Student: Which surface does this antibody Fv cover on its target, the DNA polymerase beta domain protein region from Methanoplanus limicola?

Target: MLNTAKKFSELIRLKFRDKIKDIIVFGSVARHEETEMSDIDILVITKISDFRLKHSIISEAFDMSIESGHYISVKVLDETEYQKKKYLSFFRNISADGIAV

Starting design: VH: EVQLQESGPSLVKPSQTLSLTCSVTGDSITDDLWSWIRKFPGNKLEYMGYIYNESNRDYHPSLKSRISITRDTSKNQHYLQLSSVTTEDTATYYCANTEEGYWGEGTLVTVSA VL: DIVLTQSPATLSVTPGDSVSLSCRASQSVKPFVHWYQQKSHESPRLLIKYRRTRESGIPSRFSGSGSGTDFTLSINSVETEDFGMYFCQQRRKDPFTFGGGTKLEIK

The predicted pose of the binder on its target:
């Protein structure tokens, strides 16, 4: 599952290049607690505020979910949104346990 | 807590321009899908369009010739203008940020001679 | 435009029943379906984003599933506060469109 997340990261960085700031795996995969049925939880932080970019990233996650047989559950925030939300417990846990890819 | 409130006329004559204001409290209007949605009699919902920022707007194709959605970040407001209204524009109008799930209470606008 | 067809139009149930509400798209919308609840005299409330992601504060008895053209909102053990209108919305292609709604009412 981590290999699938790394493949997703490579695809996203190739397709969207300098618009991507960070891609972080979190949840059970990041804690090495995943089962065969676990989602692959991914946070994508973009450098720009662009709804079409967010939409495209979500579409790529869906397509790769179909190809890989593992559900990629992606959250997409621009850097401004992330800075506003990073103190919430959900995002603090990602900072603590997440794996940059 | 984020709150959205619509304001404007409840009655507009045909051929006039409908102008509505959405006032946002509890957060700043940042780049996001600041939207207008209307509900017709019979519970049909229509997504009218959004302003993401000054360079990124989109409107329902059937409304493009007569709709404008704008914002004023200093007043923390966004606006709907719908020109050349007819009785078919009678609906409850909602402002929303549909990505965050925030909706105003809605305002009924009747278009009648 | 992508047409969303919701069925049934009306669903009459007793509190405690489990139900499934259907939303079918005229073409694939991938995961880009949101679900809303609207009770009488209230504004719509976002329940589910992107076919299955439950919004914060939404009870776990609500779940979403499906993909492509066929989507389902499930309510496990309906409570009296759940009666009202339910709408799906597709957000894959402009214009974003809503289904016609399913009315969930007490039997």

Tutor: Mainly a helix bearing Phe51, His55, Ile58 and Phe62, plus nearby polar patches. Numbering is sequential along each chain; binder residues are marked heavy or light, and the rest are the target's. All structures and outcomes here are computed, with no experiment behind them. Each mutant faces the template, the best design so far.

Student: Light Tyr50 rests against Ile58. Could light Tyr50Arg cost the binder some grip?

Tutor: Yes, the predicted grip loosens sharply, and no reliable pose emerges. A flexible, charged side chain probably suits this hydrophobic spot poorly.

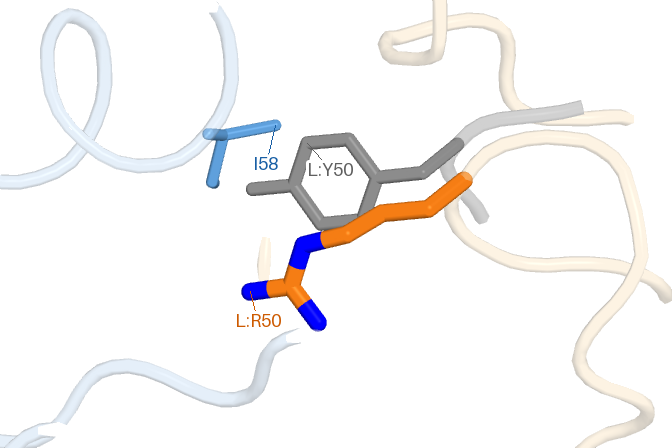
Light Tyr50Arg overlaid on the earlier pose near Ile58, with the old side chain gray, the new orange and the target blue. Here and below, any dashes link polar atoms that lie close in one sampled model; a bond that most other predictions lack is treated as absent in the text.

Student: Heavy Asp31 grazes Ser49. Is heavy Asp31Arg predicted to improve on the template?

Tutor: Yes, and it becomes the template. The arginine forms salt bridges with Asp78 and Glu81, so a positive charge seems to suit this acidic patch.

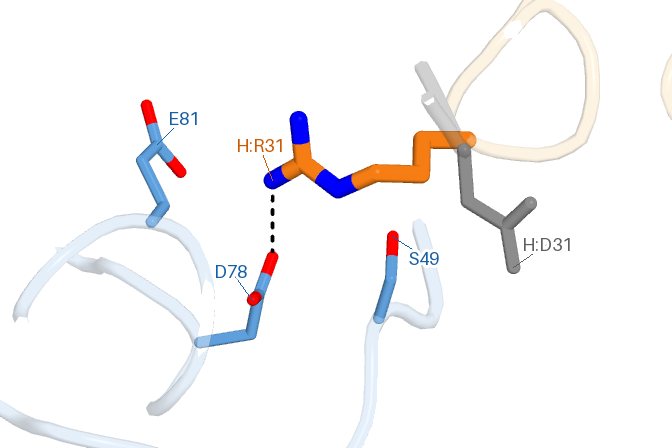
Heavy Asp31Arg with Ser49, Asp78 and Glu81.

Student: Light Phe32 lies against His55, Ile58 and Ser59. Is light Phe32Gln likely to harm binding?

Tutor: Yes, likely very harmful: the model finds no convincing pose. Polar glutamine presumably cannot replace the ring's broad contact with the helix.

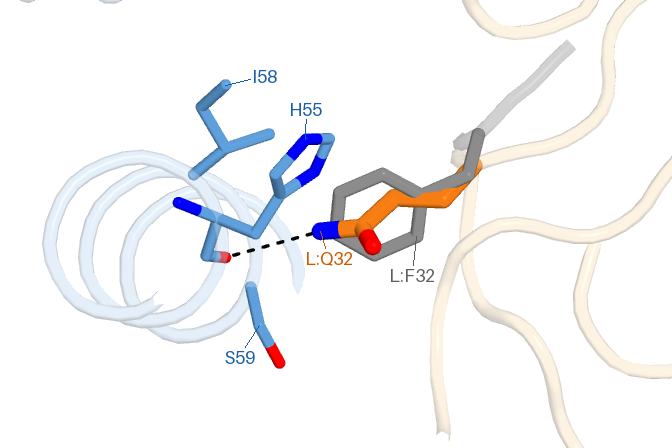
Light Phe32Gln with His55, Ile58 and Ser59.

Student: Light Arg51 brushes Phe62 and Tyr71, and light Arg91 makes a backbone hydrogen bond with His55. Could light Arg51Met with light Arg91Asp weaken the hold?

Tutor: Yes, the modelled hold weakens. The methionine meets Phe62 and the aspartate touches His55, but the backbone bond goes, as does heavy Arg31's bridge to Glu81. Neither swap can be blamed alone.

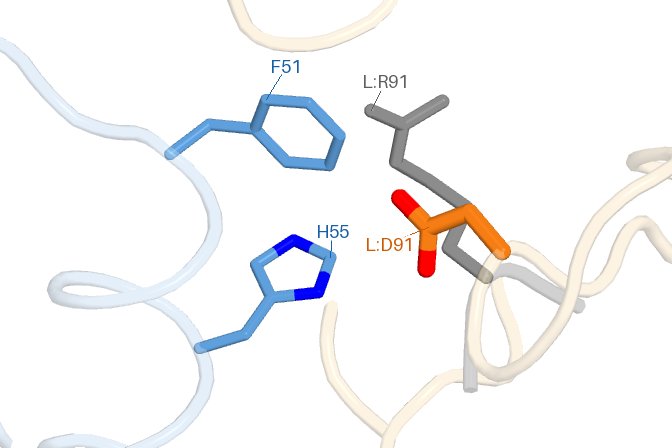
Light Arg91Asp with Phe51 and His55.

Student: Light Lys30 touches Phe62, bonds to Ser59 and pairs with Asp63; light Arg52 pairs with Asp39 and touches Tyr71. Is light Lys30Ala with light Arg52Glu a predicted improvement?

Tutor: No, a large step backward, with no trustworthy pose. Removing both salt-bridge partners and putting an acid near Asp39 probably explains it, though their shares are unknown.

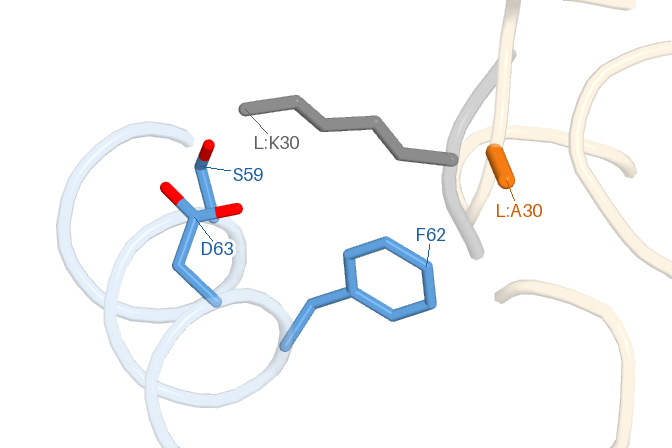
Light Lys30Ala with Ser59, Phe62 and Asp63.

Student: Light Asp94 forms a salt bridge with the target's Arg52. Is light Asp94Met likely to hurt?

Tutor: Yes, likely harmful. Methionine finds no lasting contact, and heavy Tyr50 loses its hydrogen bond to the same arginine. The charge pair appears to help secure this edge.

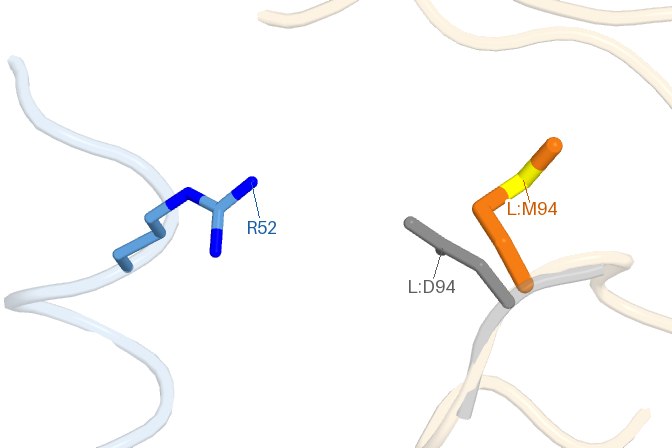
Light Asp94Met with the target's Arg52.

Student: Heavy Asp32 skims Ser49 and Phe51, while light Arg51 skims Phe62 and Tyr71. Could heavy Asp32Gly with light Arg51Met loosen the grip?

Tutor: Yes, the computed grip loosens greatly, leaving no dependable pose. Such faint contacts don't explain that. Glycine may make the heavy loop floppy, but neither swap is isolated.

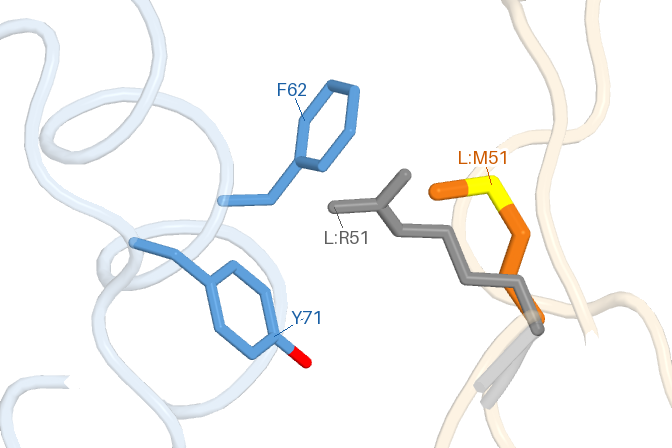
Light Arg51Met overlaid on the earlier pose near Phe62 and Tyr71.

Student: Light Tyr50 still sits on Ile58. Is light Tyr50Met predicted to beat the template?

Tutor: No, a step backward. Methionine keeps the Ile58 contact, but heavy Glu99 and heavy Glu100 lose their bridges to Lys54. Tyrosine's rigid ring may position the chains better than either flexible replacement.

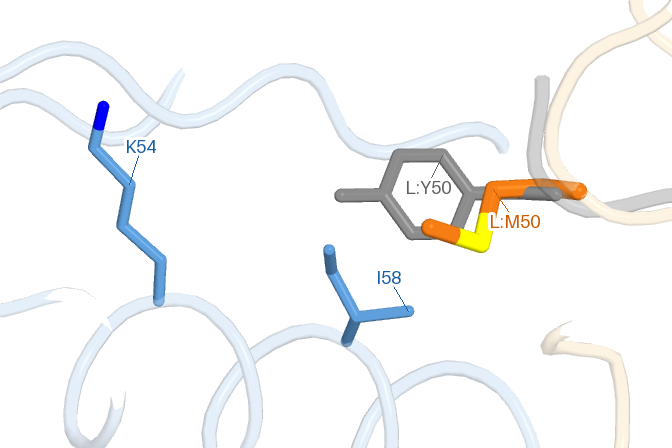
Light Tyr50Met with Lys54 and Ile58.

Student: Light Thr53 hardly reaches Tyr71 and Lys75, and light Arg91 has its backbone bond to His55. Is light Thr53Glu with light Arg91Asp likely to be harmful?

Tutor: No, likely beneficial, and both enter the template. The longer glutamate leans on Tyr71 and hydrogen bonds to it and Ser73; the aspartate touches His55. Those bonds plausibly drive the gain, since light Arg91Asp also appears in a losing pair, but that remains an inference.

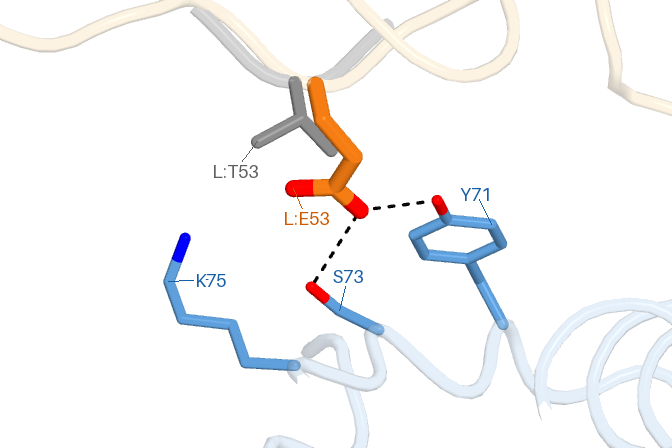
Light Thr53Glu with Tyr71, Ser73 and Lys75.

Student: Light Arg51 only grazes Phe62 and Tyr71. Could light Arg51Ala cost some grip?

Tutor: No, the predicted grip stays about as before, so the template stands. Alanine makes no consistent contact, suggesting that the arginine contributes little.

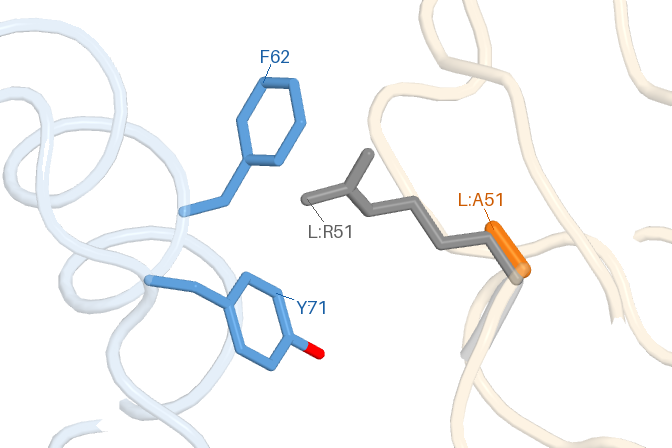
Light Arg51Ala with Phe62 and Tyr71.

Student: Light Tyr50 touches Ile58, and light Asp91 touches His55. Is light Tyr50His with light Asp91Trp expected to be an improvement?

Tutor: No, a step backward. Histidine retains Ile58, while tryptophan spreads over Phe51, His55 and Ile58 and restores the backbone bond. The added contacts don't explain the decline; losing the tyrosine might, though either swap could be responsible.

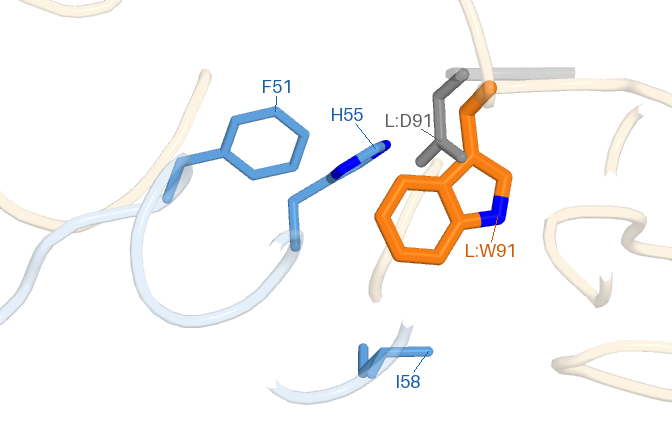
Light Asp91Trp with Phe51, His55 and Ile58.

Student: Heavy Tyr52 lies against Asp50 and Phe51, bonding to the former and the latter's backbone; heavy Asn53 has no regular partner. Is heavy Tyr52Asp with heavy Asn53Glu likely to do harm?

Tutor: No, it likely helps, and the template takes both. The aspartate lets go, while the glutamate hydrogen bonds to Ser49 and the backbone of Asp50 and Phe51. A carboxylate suits exposed backbone amides at a helix's start, which may explain the pair's gain.

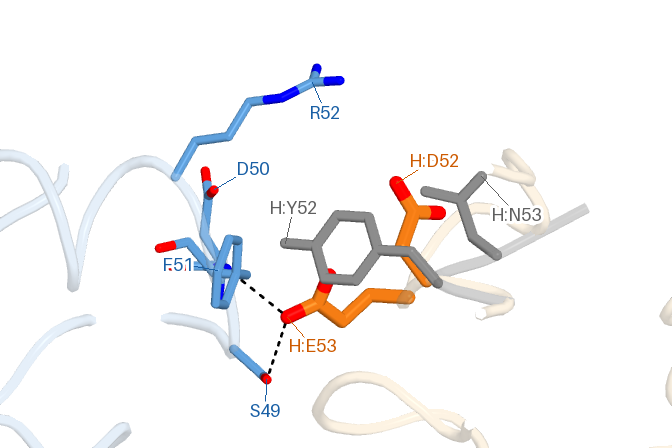
Heavy Tyr52Asp and heavy Asn53Glu with the target's Ser49, Asp50, Phe51 and Arg52.

Student: Light Phe32 covers His55, Ile58 and Ser59. Could light Phe32Tyr weaken the hold?

Tutor: Yes, the modelled hold weakens. Tyrosine stays on His55 and bonds to its backbone, but leaves Ile58 and Ser59. As with glutamine, polarity seems unwelcome here.

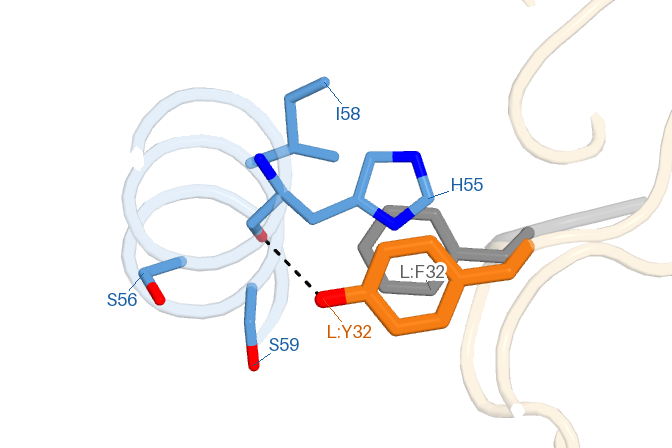
Light Phe32Tyr with His55, Ser56, Ile58 and Ser59.

Student: Heavy Asp27 pairs with Lys84. Is heavy Asp27Glu a predicted improvement?

Tutor: No, roughly equal, and it isn't kept. The salt bridge survives, so flexible Lys84 apparently accepts either length of acid.

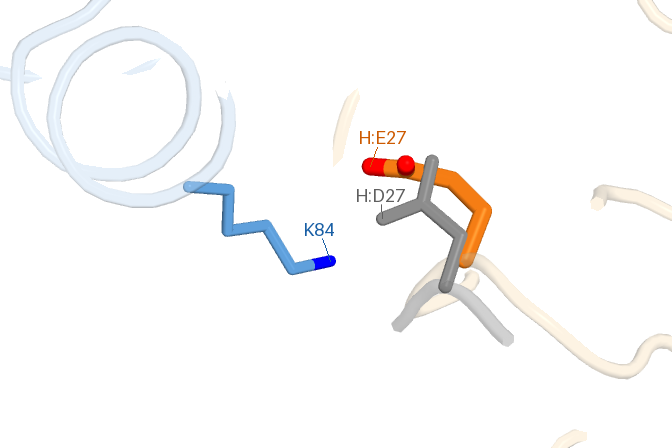
Heavy Asp27Glu with Lys84.

Student: Heavy Glu53 bonds to Ser49 and the Asp50 and Phe51 backbone; light Arg51 brushes Phe62 and Tyr71. Is heavy Glu53Leu with light Arg51Ile likely to hurt?

Tutor: Yes, likely harmful. Leucine merely touches Ser49, isoleucine grazes Phe62, and light Lys30 loses its bonds to Ser59 and Asp63. Leucine's inability to accept hydrogen bonds is a plausible cause, though isoleucine may contribute.

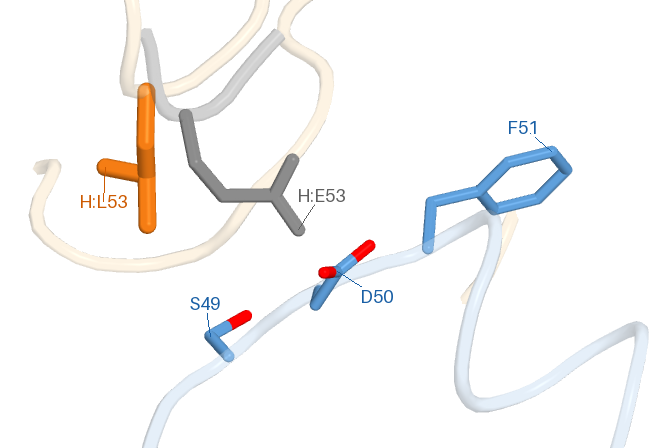
Heavy Glu53Leu with Ser49, Asp50 and Phe51.

Student: Neither heavy Ser55 nor light Lys93 has a steady target partner. Could heavy Ser55Gly with light Lys93Glu cost any grip?

Tutor: No, the computed grip is much the same, and the template stays. Neither new residue engages the target, which probably explains the tolerance.

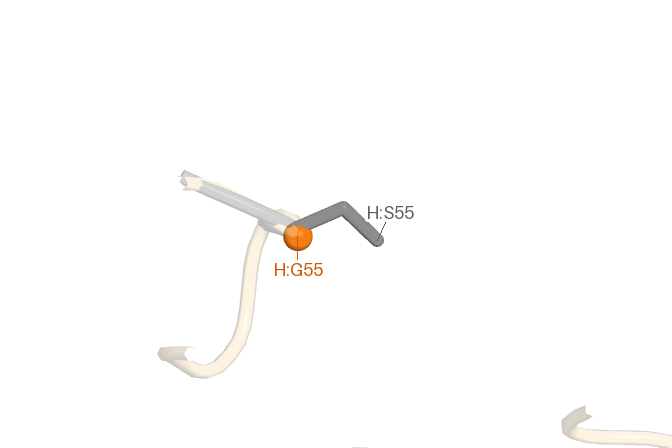
Heavy Ser55Gly, with no target residue close enough to draw.

Student: Heavy Leu33 rests on Phe51. Is heavy Leu33Tyr predicted to improve on the template?

Tutor: No, roughly equal, so leucine stays. Tyrosine keeps the contact, and heavy Tyr50 and heavy Asp52 also reach Phe51. Either side chain seems able to cover that ring.

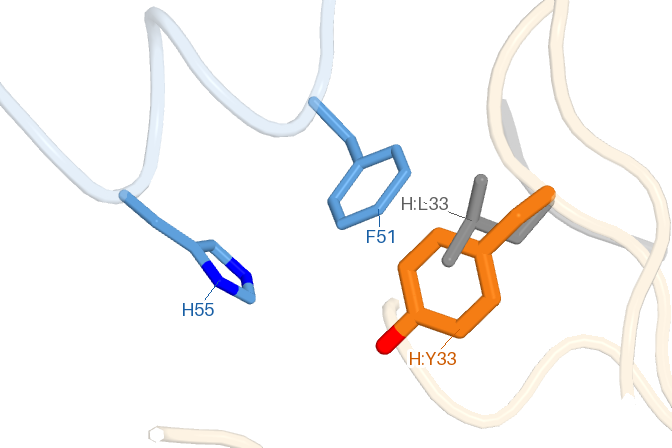
Heavy Leu33Tyr with Phe51 and His55.

Student: Which design is best overall?

Tutor: The template carrying heavy Asp31Arg, heavy Tyr52Asp, heavy Asn53Glu, light Thr53Glu and light Arg91Asp. Its interface is confidently modelled and predicted to be far better than the starting one.

Final design: VH: EVQLQESGPSLVKPSQTLSLTCSVTGDSITRDLWSWIRKFPGNKLEYMGYIDEESNRDYHPSLKSRISITRDTSKNQHYLQLSSVTTEDTATYYCANTEEGYWGEGTLVTVSA VL: DIVLTQSPATLSVTPGDSVSLSCRASQSVKPFVHWYQQKSHESPRLLIKYRRERESGIPSRFSGSGSGTDFTLSINSVETEDFGMYFCQQDRKDPFTFGGGTKLEIK

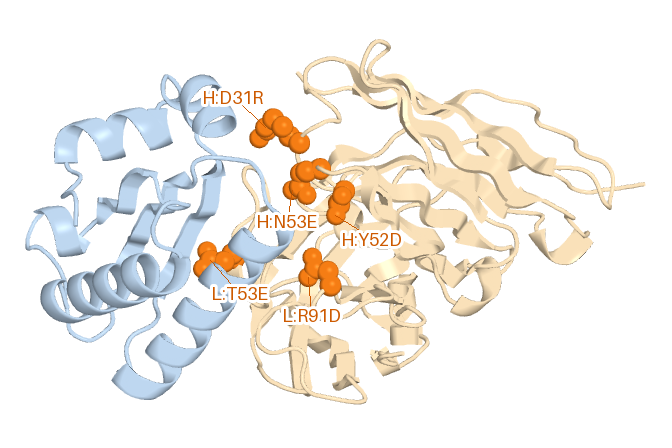
The final complex, with the target pale blue, the binder pale orange and side chains that differ from the start as orange spheres.

Student: What does this target want from a binder?

Tutor: The predictions favor aromatic cover on the helix, specifically light Phe32 and light Tyr50 around Ile58, with leucine or tyrosine at heavy 33 over Phe51.

Around that core they favor matched charges: heavy Arg31 facing Asp78 and Glu81, light Asp94 facing the target's Arg52, and an acid at heavy 27 facing Lys84. Paired swaps also support, less certainly, light Lys30 near Asp63, light Arg52 near Asp39, heavy Glu53 at the helix's start, and light Glu53 beside Tyr71 and Ser73.

They disfavor adding polarity at light 32, replacing light Tyr50, stripping out those charged partners, and possibly glycine at heavy 32. Extra contacts alone do not guarantee a better predicted fit.